The target is a bacterial carrier domain-containing protein, possibly a single domain of it.

Target sequence: MLADVLSLPPERTKAIERDTELFGAMPELDSMAVAGILTELEDRLDILIDDDEVDGDMFATFGALTDFVRAKVPG

Starting minibinder sequence: SPAARAAQRELDLEFRHLEMVRRLAARGYAEMSPAMQRGHDEAEAAGDEVERLYRAGAPGVPEMSRLISEVDEQQAPFLDFYMNLLMARRQ

Computed backbone of the complex, before any changes:
């Protein structure tokens, strides 16, 4: 799911680990892509993400983003 | 028609994306220079007009999509400013 939301090519998807750096390290993941990721998450998960829930740590690594998504989904 | 419904769903996601862009960019307002704040105020006025048109259901989908994209581009520097603030605060 997250690889699709991030619009990553398949070869990069294979190399992703929890420590993989995201915003600032991936040129394709710019500020507009961040807004797009949040919009996609709201749509796919049928949730609302409050403005104050968004912080820099959330987009620092793949693991951090995964943990955020997991915390928003019950179970 | 199925095609019309699909086009409307895509437009709705584009509008929600614009709403996300505007909400995030606004969070950096207090940290902007006065000149940057004036530019953001203009971008917000444009966003308010696009929202009004979207809620009114006119113009049609292709024109509405273009108007949304124009505000996205106008907001981009303010969103980028905010994202850089977020990343700087991690250090």
């Amino acid at each position: 799911m997250l690889a699709d939301v991030l619009s990553l090519p398949p070869e990069r998807t294979k190399a992703i680990e929890r420590d993989t750096e995201l915003f600032g390290a991936m040129p394709e993941l710019d500020s507009m892509a961040v807004a797009g990721i949040l919009t996609e998450l709201e749509d796919r998960l049928d949730i609302l993400i409050d403005d104050d829930e968004v912080d820099g740590d959330m987009f620092a690594t793949f693991g951090a983003l995964t943990d955020f998504v997991r915390a928003k989904v019950p179970g | 028609s199925p095609a019309a419904r699909a086009a409307q769903r895509e437009l709705d996601l584009e509008f929600r994306h614009l709403e996300m862009v505007r909400r995030l960019a606004a969070r950096g307002y207090a940290e902007m220079s006065p000149a940057m704040q004036r530019g953001h105020d203009e971008a917000e006025a444009a966003g308010d007009e696009v929202e009004r048109l979207y809620r009114a259901g006119a113009p049609g989908v292709p024109e509405m999509s273009r108007l949304i994209s124009e505000v996205d581009e106008q907001q981009a520097p303010f969103l980028d400013f905010y994202m850089n603030l977020l990343m700087a605060r991690r250090q």

All structures and binding outcomes here are computed predictions, with no measurements behind them.

## Variant 1

Would swapping the binder's leucine 79 to tyrosine, leucine 86 to tyrosine and arginine 90 to threonine make it bind better or worse?

Prediction: Far worse, so the starting design stays. Originally, Leu79 rests against target Ser31 and Met32, Leu86 meets target Asp55, and Arg90 forms a salt bridge with target Asp57. The variant has no reliable modelled placement. Bulkier rings and a lost charge pair could both contribute, but their effects cannot be separated.

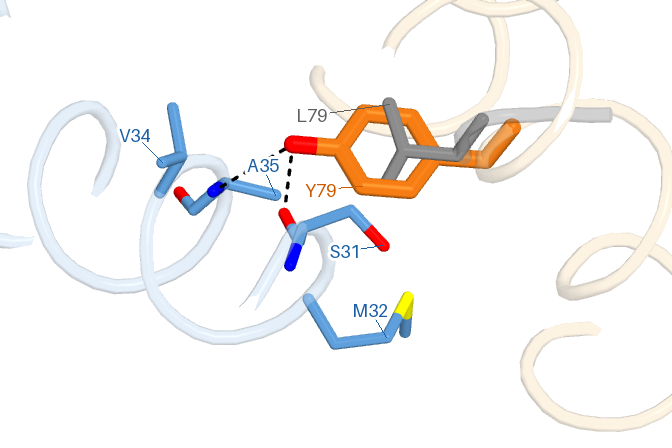
Leucine 79 to tyrosine beside target Ser31 and Met32, with the old side chain gray, the new one orange and target residues blue. Each close-up shows one of several predicted models, with close polar atoms joined by dashes; some don't hold up in repeat predictions, and the text doesn't count them.

## Variant 2

Could swapping methionine 20 to arginine boost the binder's affinity?

Prediction: Yes, it likely boosts binding, and this becomes the best design so far. Met20, in helix 1, lies against target Ala35 and Leu38. Arg20 still touches Leu38, and adds salt bridges to target Glu42 and Asp51 and a hydrogen bond to the Ile49 backbone. Its long, positive side chain appears to suit this acidic patch, outweighing the bridges lost from binder Arg16 to target Asp43 and from binder Arg23 to Glu42.

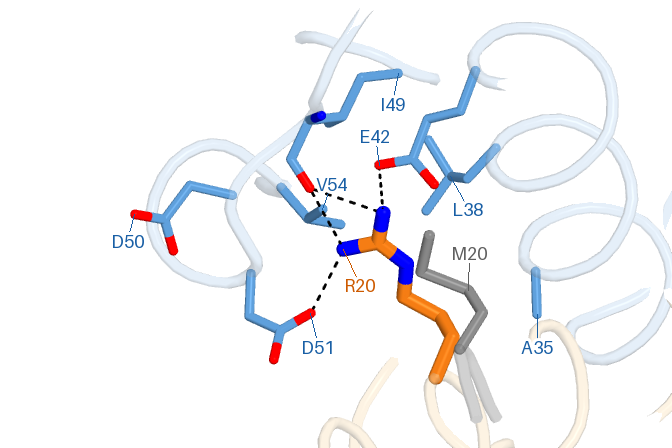
Methionine 20 to arginine among target Leu38, Glu42, Ile49 and Asp51.

## Variant 3

Would swapping histidine 17 to leucine strengthen the binder's grip?

Prediction: No, modelled binding stays roughly where it was, and the variant is set aside. In helix 1, His17 hydrogen bonds to the backbone of target Met32 and Gly36 and touches Ala35 and Thr39. Leucine gives up those bonds but fits against Ala35, Gly36 and Thr39, perhaps an even trade of polar contact for nonpolar packing.

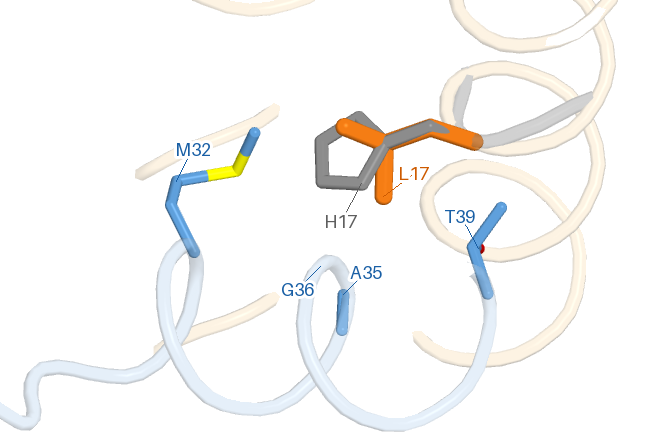
Histidine 17 to leucine beside target Met32, Ala35, Gly36 and Thr39.

## Variant 4

What does swapping the binder's histidine 17 to leucine, alanine 45 to arginine and methionine 83 to leucine do to the strength of the complex?

Prediction: It strengthens the modelled complex, and all three swaps enter the best design so far. Leu17 again trades backbone hydrogen bonds for packing. Position 45, in helix 2, has no lasting target contact either way. In helix 3, Leu83 keeps methionine's partners, target Phe23, Ser31 and Val34. Nearby, binder Asn84 gains contact with Phe23, and binder Arg90 with target Ala60. Since Leu17 alone is neutral, the gain presumably involves one or both other swaps, possibly in concert with it.

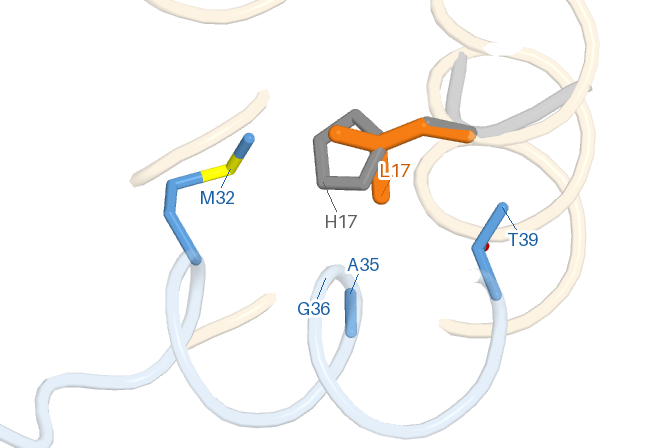
Histidine 17 to leucine, with target Ala35, Gly36 and Thr39 nearby.

## Variant 5

Will the target be bound less tightly after swapping the binder's arginine 20 to lysine, leucine 24 to aspartate and arginine 90 to isoleucine?

Prediction: Yes, far less tightly in the model, so none is kept. No trustworthy bound arrangement emerges. Lysine may not reproduce Arg20's links to target Glu42, Ile49 and Asp51, aspartate puts negative charge where Leu24 meets Asp51, and isoleucine cannot form Arg90's bridge to target Asp57. Any of these could matter.

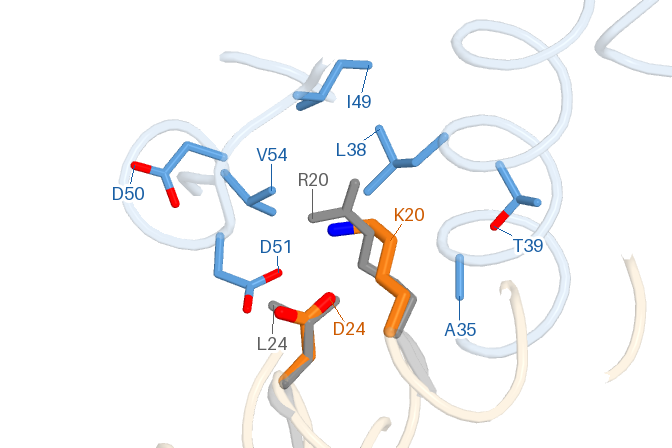
Arginine 20 to lysine and leucine 24 to aspartate, overlaid on the earlier design's pose near target Ile49, Asp51 and Val54.

## Variant 6

Does swapping the binder's aspartate 72 to leucine improve binding, or is it a liability?

Prediction: Neither; it is computed to be neutral, and Asp72 stays. Both side chains touch target Met32 from helix 3. Leucine might seem the better partner for methionine, but binder Ala76 loses contact with Met32, and binder Leu17 with target Gly36 and Thr39, possibly cancelling any benefit.

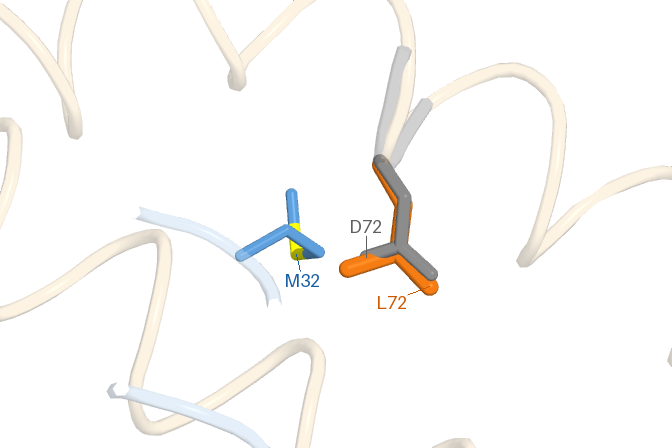
Aspartate 72 to leucine beside target Met32.

## Variant 7

Would the binder with alanine 26 to lysine bind better or worse than the best design so far?

Prediction: Neither; predicted binding is about the same, and Ala26 stays. Although helix 1 lines the interface, neither residue at this position steadily touches the target. Extra positive charge seems of little use without an acidic partner in reach.

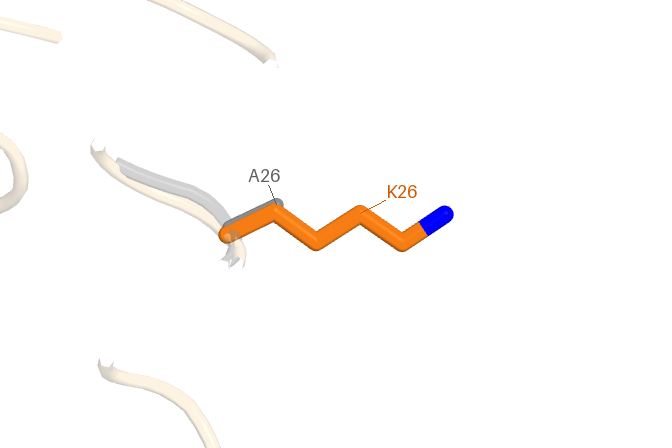
Alanine 26 to lysine, with no target residue close enough to draw.

## Variant 8

Could swapping proline 59 to leucine boost the binder's affinity?

Prediction: No, binding likely stays level, and Pro59 remains. Replacing proline can loosen a backbone, but this loop position does not engage the target with either residue, which probably explains the indifference.

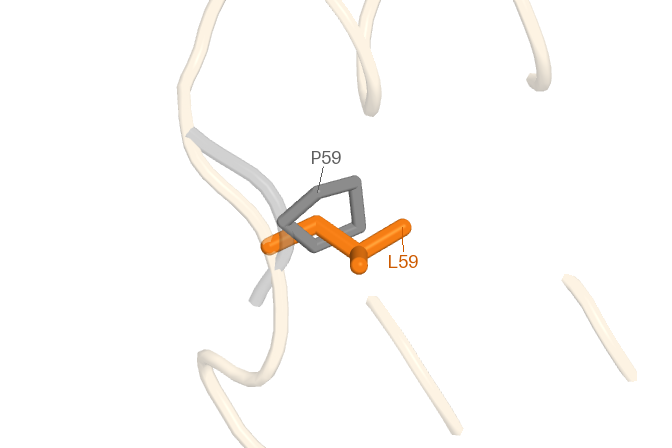
Proline 59 to leucine, with no target residue in range.

## Variant 9

Would swapping methionine 36 to leucine strengthen the binder's grip?

Prediction: No, the expected grip hardly changes, and Met36 stays. This exchange of hydrophobic residues in helix 2 involves no stable target contact. A salt bridge appears between binder Arg9 and target Asp43, without evident benefit.

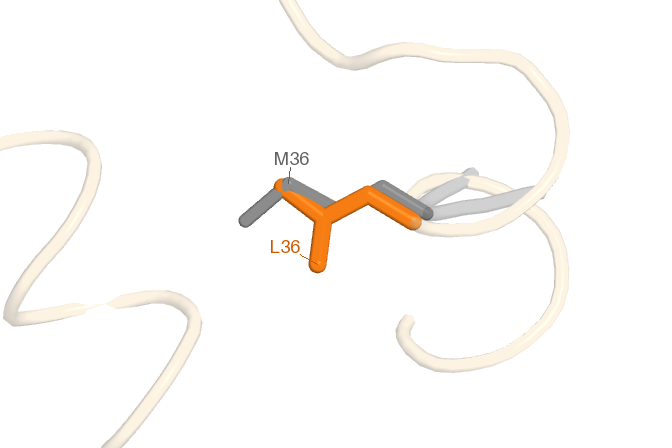
Methionine 36 to leucine, with no target residue near enough to show.

## Variant 10

What does swapping the binder's arginine 20 to methionine do to the strength of the complex?

Prediction: It greatly weakens the modelled complex, so Arg20 stays. Methionine returns to target Ala35 and Leu38, giving up the bridges to Glu42 and Asp51 and the hydrogen bond to the Ile49 backbone. Binder Arg16 and Arg23 recover their bridges to target Asp43 and Glu42, respectively, but apparently cannot compensate. Where a charge pair sits seems to matter.

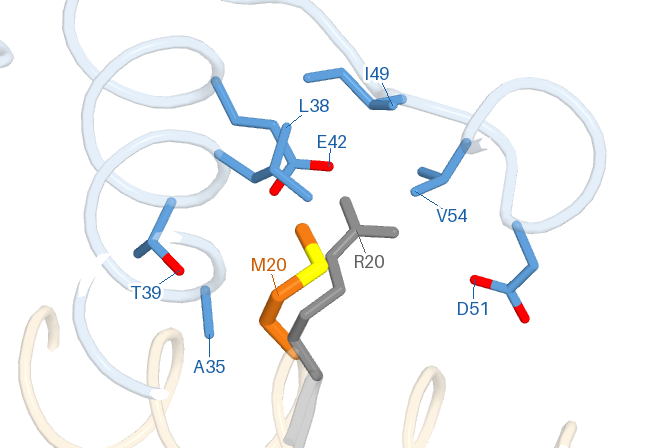
Arginine 20 to methionine among target Ala35, Leu38, Glu42 and Asp51.

## Variant 11

Will the target be bound less tightly after swapping the binder's methionine 87 to serine?

Prediction: Yes, a looser hold is expected, and Met87 stays. From helix 3, methionine reaches target Phe23 and Gly56, whereas serine only grazes these and Phe59. A short, polar side chain probably leaves this hydrophobic surface poorly covered.

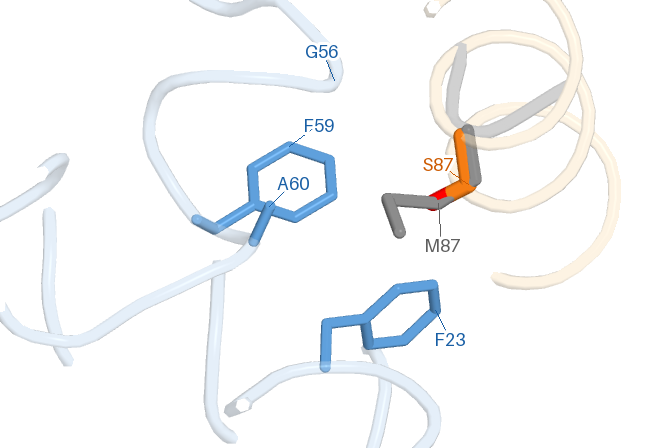
Methionine 87 to serine near target Phe23, Gly56 and Phe59.

## Variant 12

Does swapping the binder's leucine 24 to valine improve binding, or is it a liability?

Prediction: It is a large predicted liability, so Leu24 stays. Both residues touch target Asp51 from helix 1, although binder Arg27 loses its salt bridge to target Asp52. The contacts do not fully explain so large a drop; valine's shorter reach and lower preference for helices may contribute.

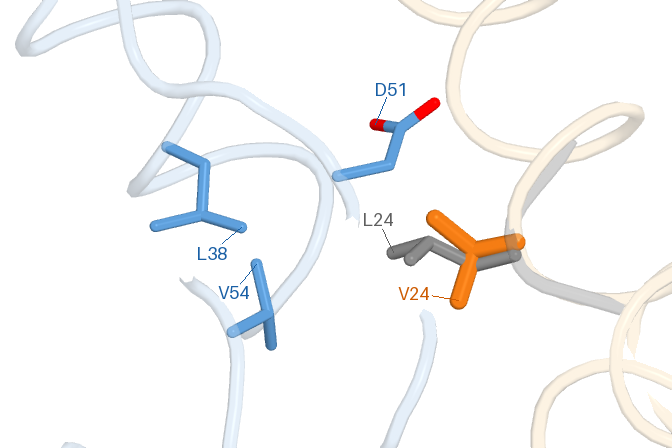
Leucine 24 to valine near target Leu38, Asp51 and Val54.

## Variant 13

Would swapping the binder's methionine 36 to leucine, leucine 67 to arginine and aspartate 72 to leucine make it bind better or worse?

Prediction: Neither; computed binding is about the same, and none is adopted. Positions 36 and 67, in helices 2 and 3, lack steady target contacts before and after, while position 72 still touches target Met32. Binder Arg9 gains a bridge to target Asp43, but binder Leu17 and Ala76 lose touch with target Gly36 and Met32, respectively. The result echoes the neutral single swaps at 36 and 72.

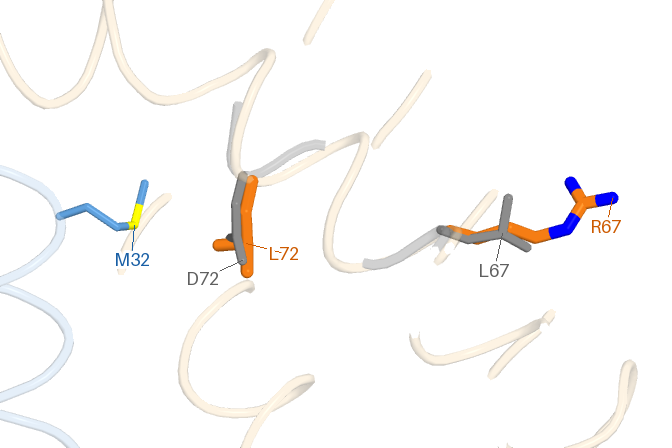
Aspartate 72 to leucine and leucine 67 to arginine, with target Met32.

## Variant 14

Could swapping alanine 76 to serine, aspartate 80 to glutamate and leucine 86 to isoleucine boost the binder's affinity?

Prediction: No, it likely reduces binding, and these helix 3 swaps are dropped. Ser76 keeps alanine's contact with target Met32, and Ile86 adds target Gly56 to leucine's partners, Val54 and Asp55. The longer Glu80 only brushes target Ser31, losing Asp80's hydrogen bond, and binder Asn84 leaves target Phe23. The lost bond is a plausible cause, though no variant isolates it.

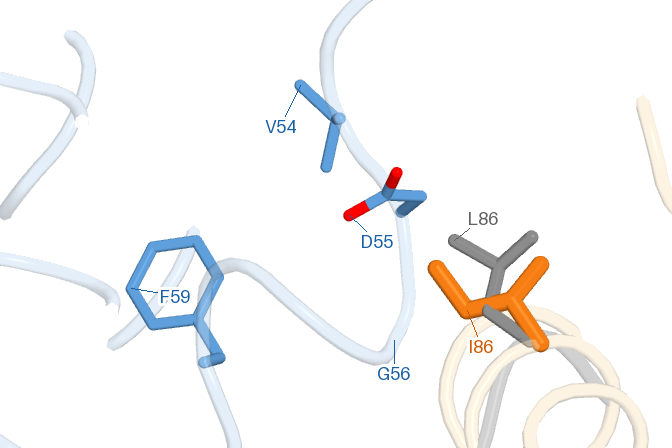
Leucine 86 to isoleucine beside target Val54, Asp55 and Gly56.

## Variant 15

Would swapping arginine 20 to glutamate, leucine 86 to isoleucine and arginine 90 to lysine strengthen the binder's grip?

Prediction: No, the predicted grip weakens sharply, and none is kept. The variant cannot be placed with confidence. Glutamate may be repelled by target Glu42 and Asp51, Arg20's former partners. The milder swaps could also disturb Leu86's fit against target Val54 and Asp55, or Arg90's bridge to target Asp57.

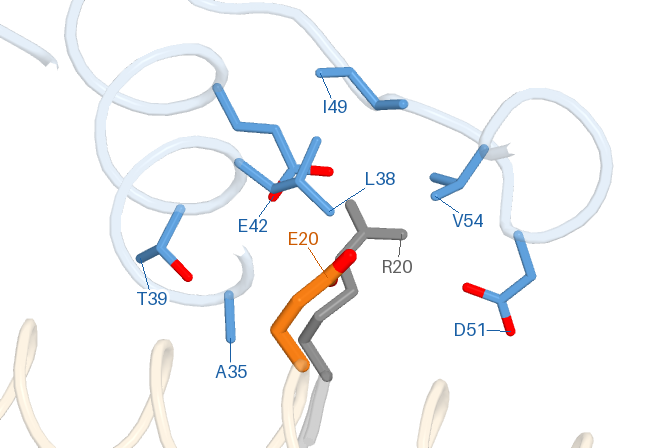
Arginine 20 to glutamate near target Glu42, Ile49 and Asp51.

## Variant 16

What does swapping the binder's leucine 86 to glutamate do to the strength of the complex?

Prediction: It severely weakens the computed complex, so Leu86 stays. Leucine sits against target Val54 and Asp55, while glutamate scarcely meets them or Gly56. The swap probably both sacrifices nonpolar packing and brings negative charge toward an already acidic stretch.

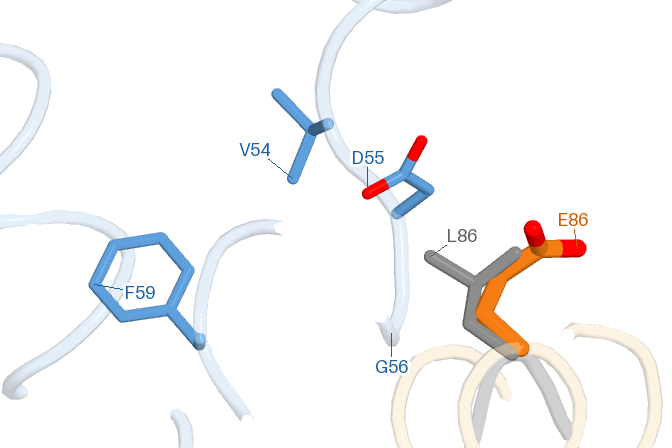
Leucine 86 to glutamate beside target Val54, Asp55 and Gly56.

## Variant 17

Will the target be bound less tightly after swapping the binder's arginine 20 to phenylalanine?

Prediction: Yes, a far looser hold is expected, and Arg20 stays. The ring touches target Ala35, Leu38 and Asp51 but cannot make arginine's salt bridges or backbone hydrogen bond. Binder Arg27 also shifts its bridge from target Asp52 to Asp51. As with methionine, hydrophobic bulk seems a poor substitute for the polar network.

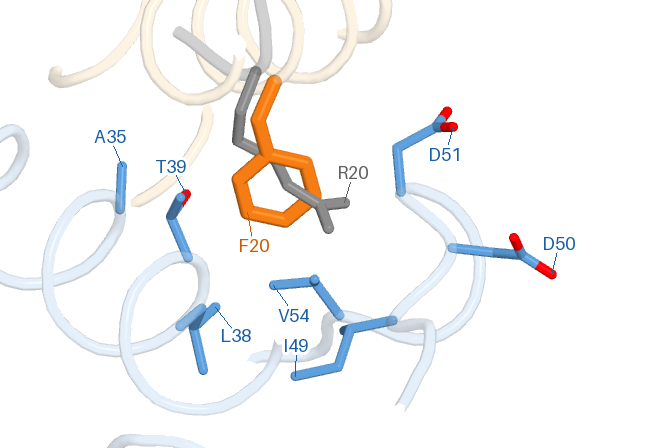
Arginine 20 to phenylalanine among target Ala35, Leu38 and Asp51.

## Variant 18

Does swapping the binder's arginine 23 to lysine, methionine 87 to threonine and arginine 90 to glutamate improve binding, or is it a liability?

Prediction: It is a major predicted liability, and none is kept. No dependable complex emerges, so only the old contacts offer clues. Lysine may alter Arg23's bridge to target Asp51, threonine may fall short of target Phe23 and Gly56, and glutamate may repel Arg90's partner, target Asp57. No single swap can be blamed.

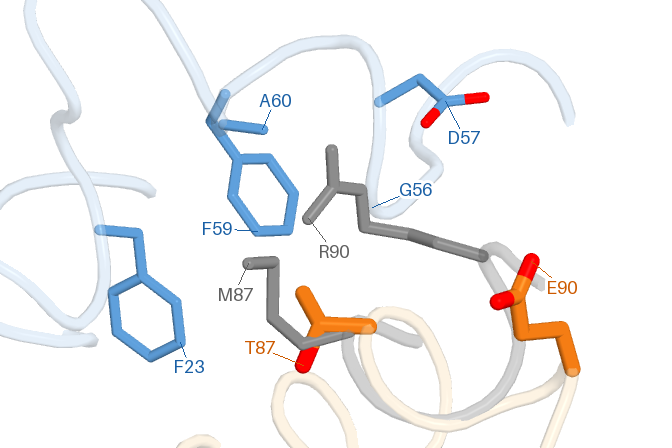
Arginine 90 to glutamate and methionine 87 to threonine, overlaid on the earlier design's pose near target Phe23, Gly56 and Asp57.

## What the predictions favor

The best design overall is variant 4, predicted to bind far better than the start, with a confidently modelled interface. It carries histidine 17 to leucine, methionine 20 to arginine, alanine 45 to arginine and methionine 83 to leucine.

Final sequence: SPAARAAQRELDLEFRLLERVRRLAARGYAEMSPAMQRGHDEAERAGDEVERLYRAGAPGVPEMSRLISEVDEQQAPFLDFYLNLLMARRQ

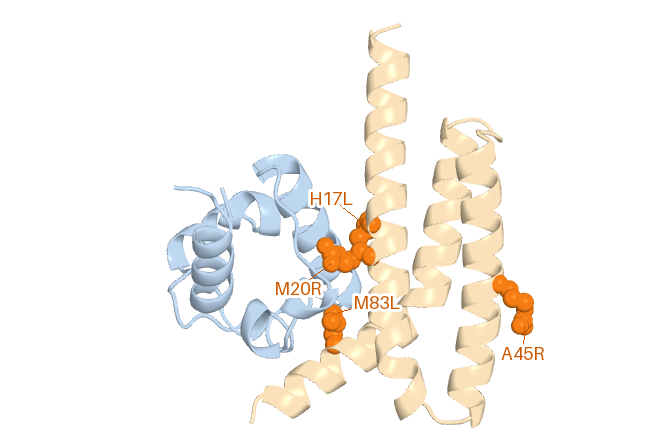
The final complex, with the target pale blue, the binder pale orange and side chains that differ from the start as orange spheres.

On binder helix 1, the predictions favor positive side chains that reach the target's acids. The clearest case is Arg20, which links target Glu42, Asp51 and the Ile49 backbone, flanked by binder Arg16, Arg23 and Arg27. Position 24 strongly prefers leucine to valine, while 17 accepts histidine or leucine.

On binder helix 3, they favor sizeable hydrophobic side chains: Leu86 against target Val54 and Asp55, and Met87 against target Phe23 and Gly56. Binder Leu79 and Leu83 extend this packing, while Asp80 hydrogen bonds to target Ser31 and Arg90 pairs with target Asp57, though these positions are tested only in combined swaps.

Swaps away from the interface, tried alone, change little. The predictions argue against hydrophobic replacements for Arg20, shorter side chains at 24 or 87, and negative charge facing the target's acidic patches.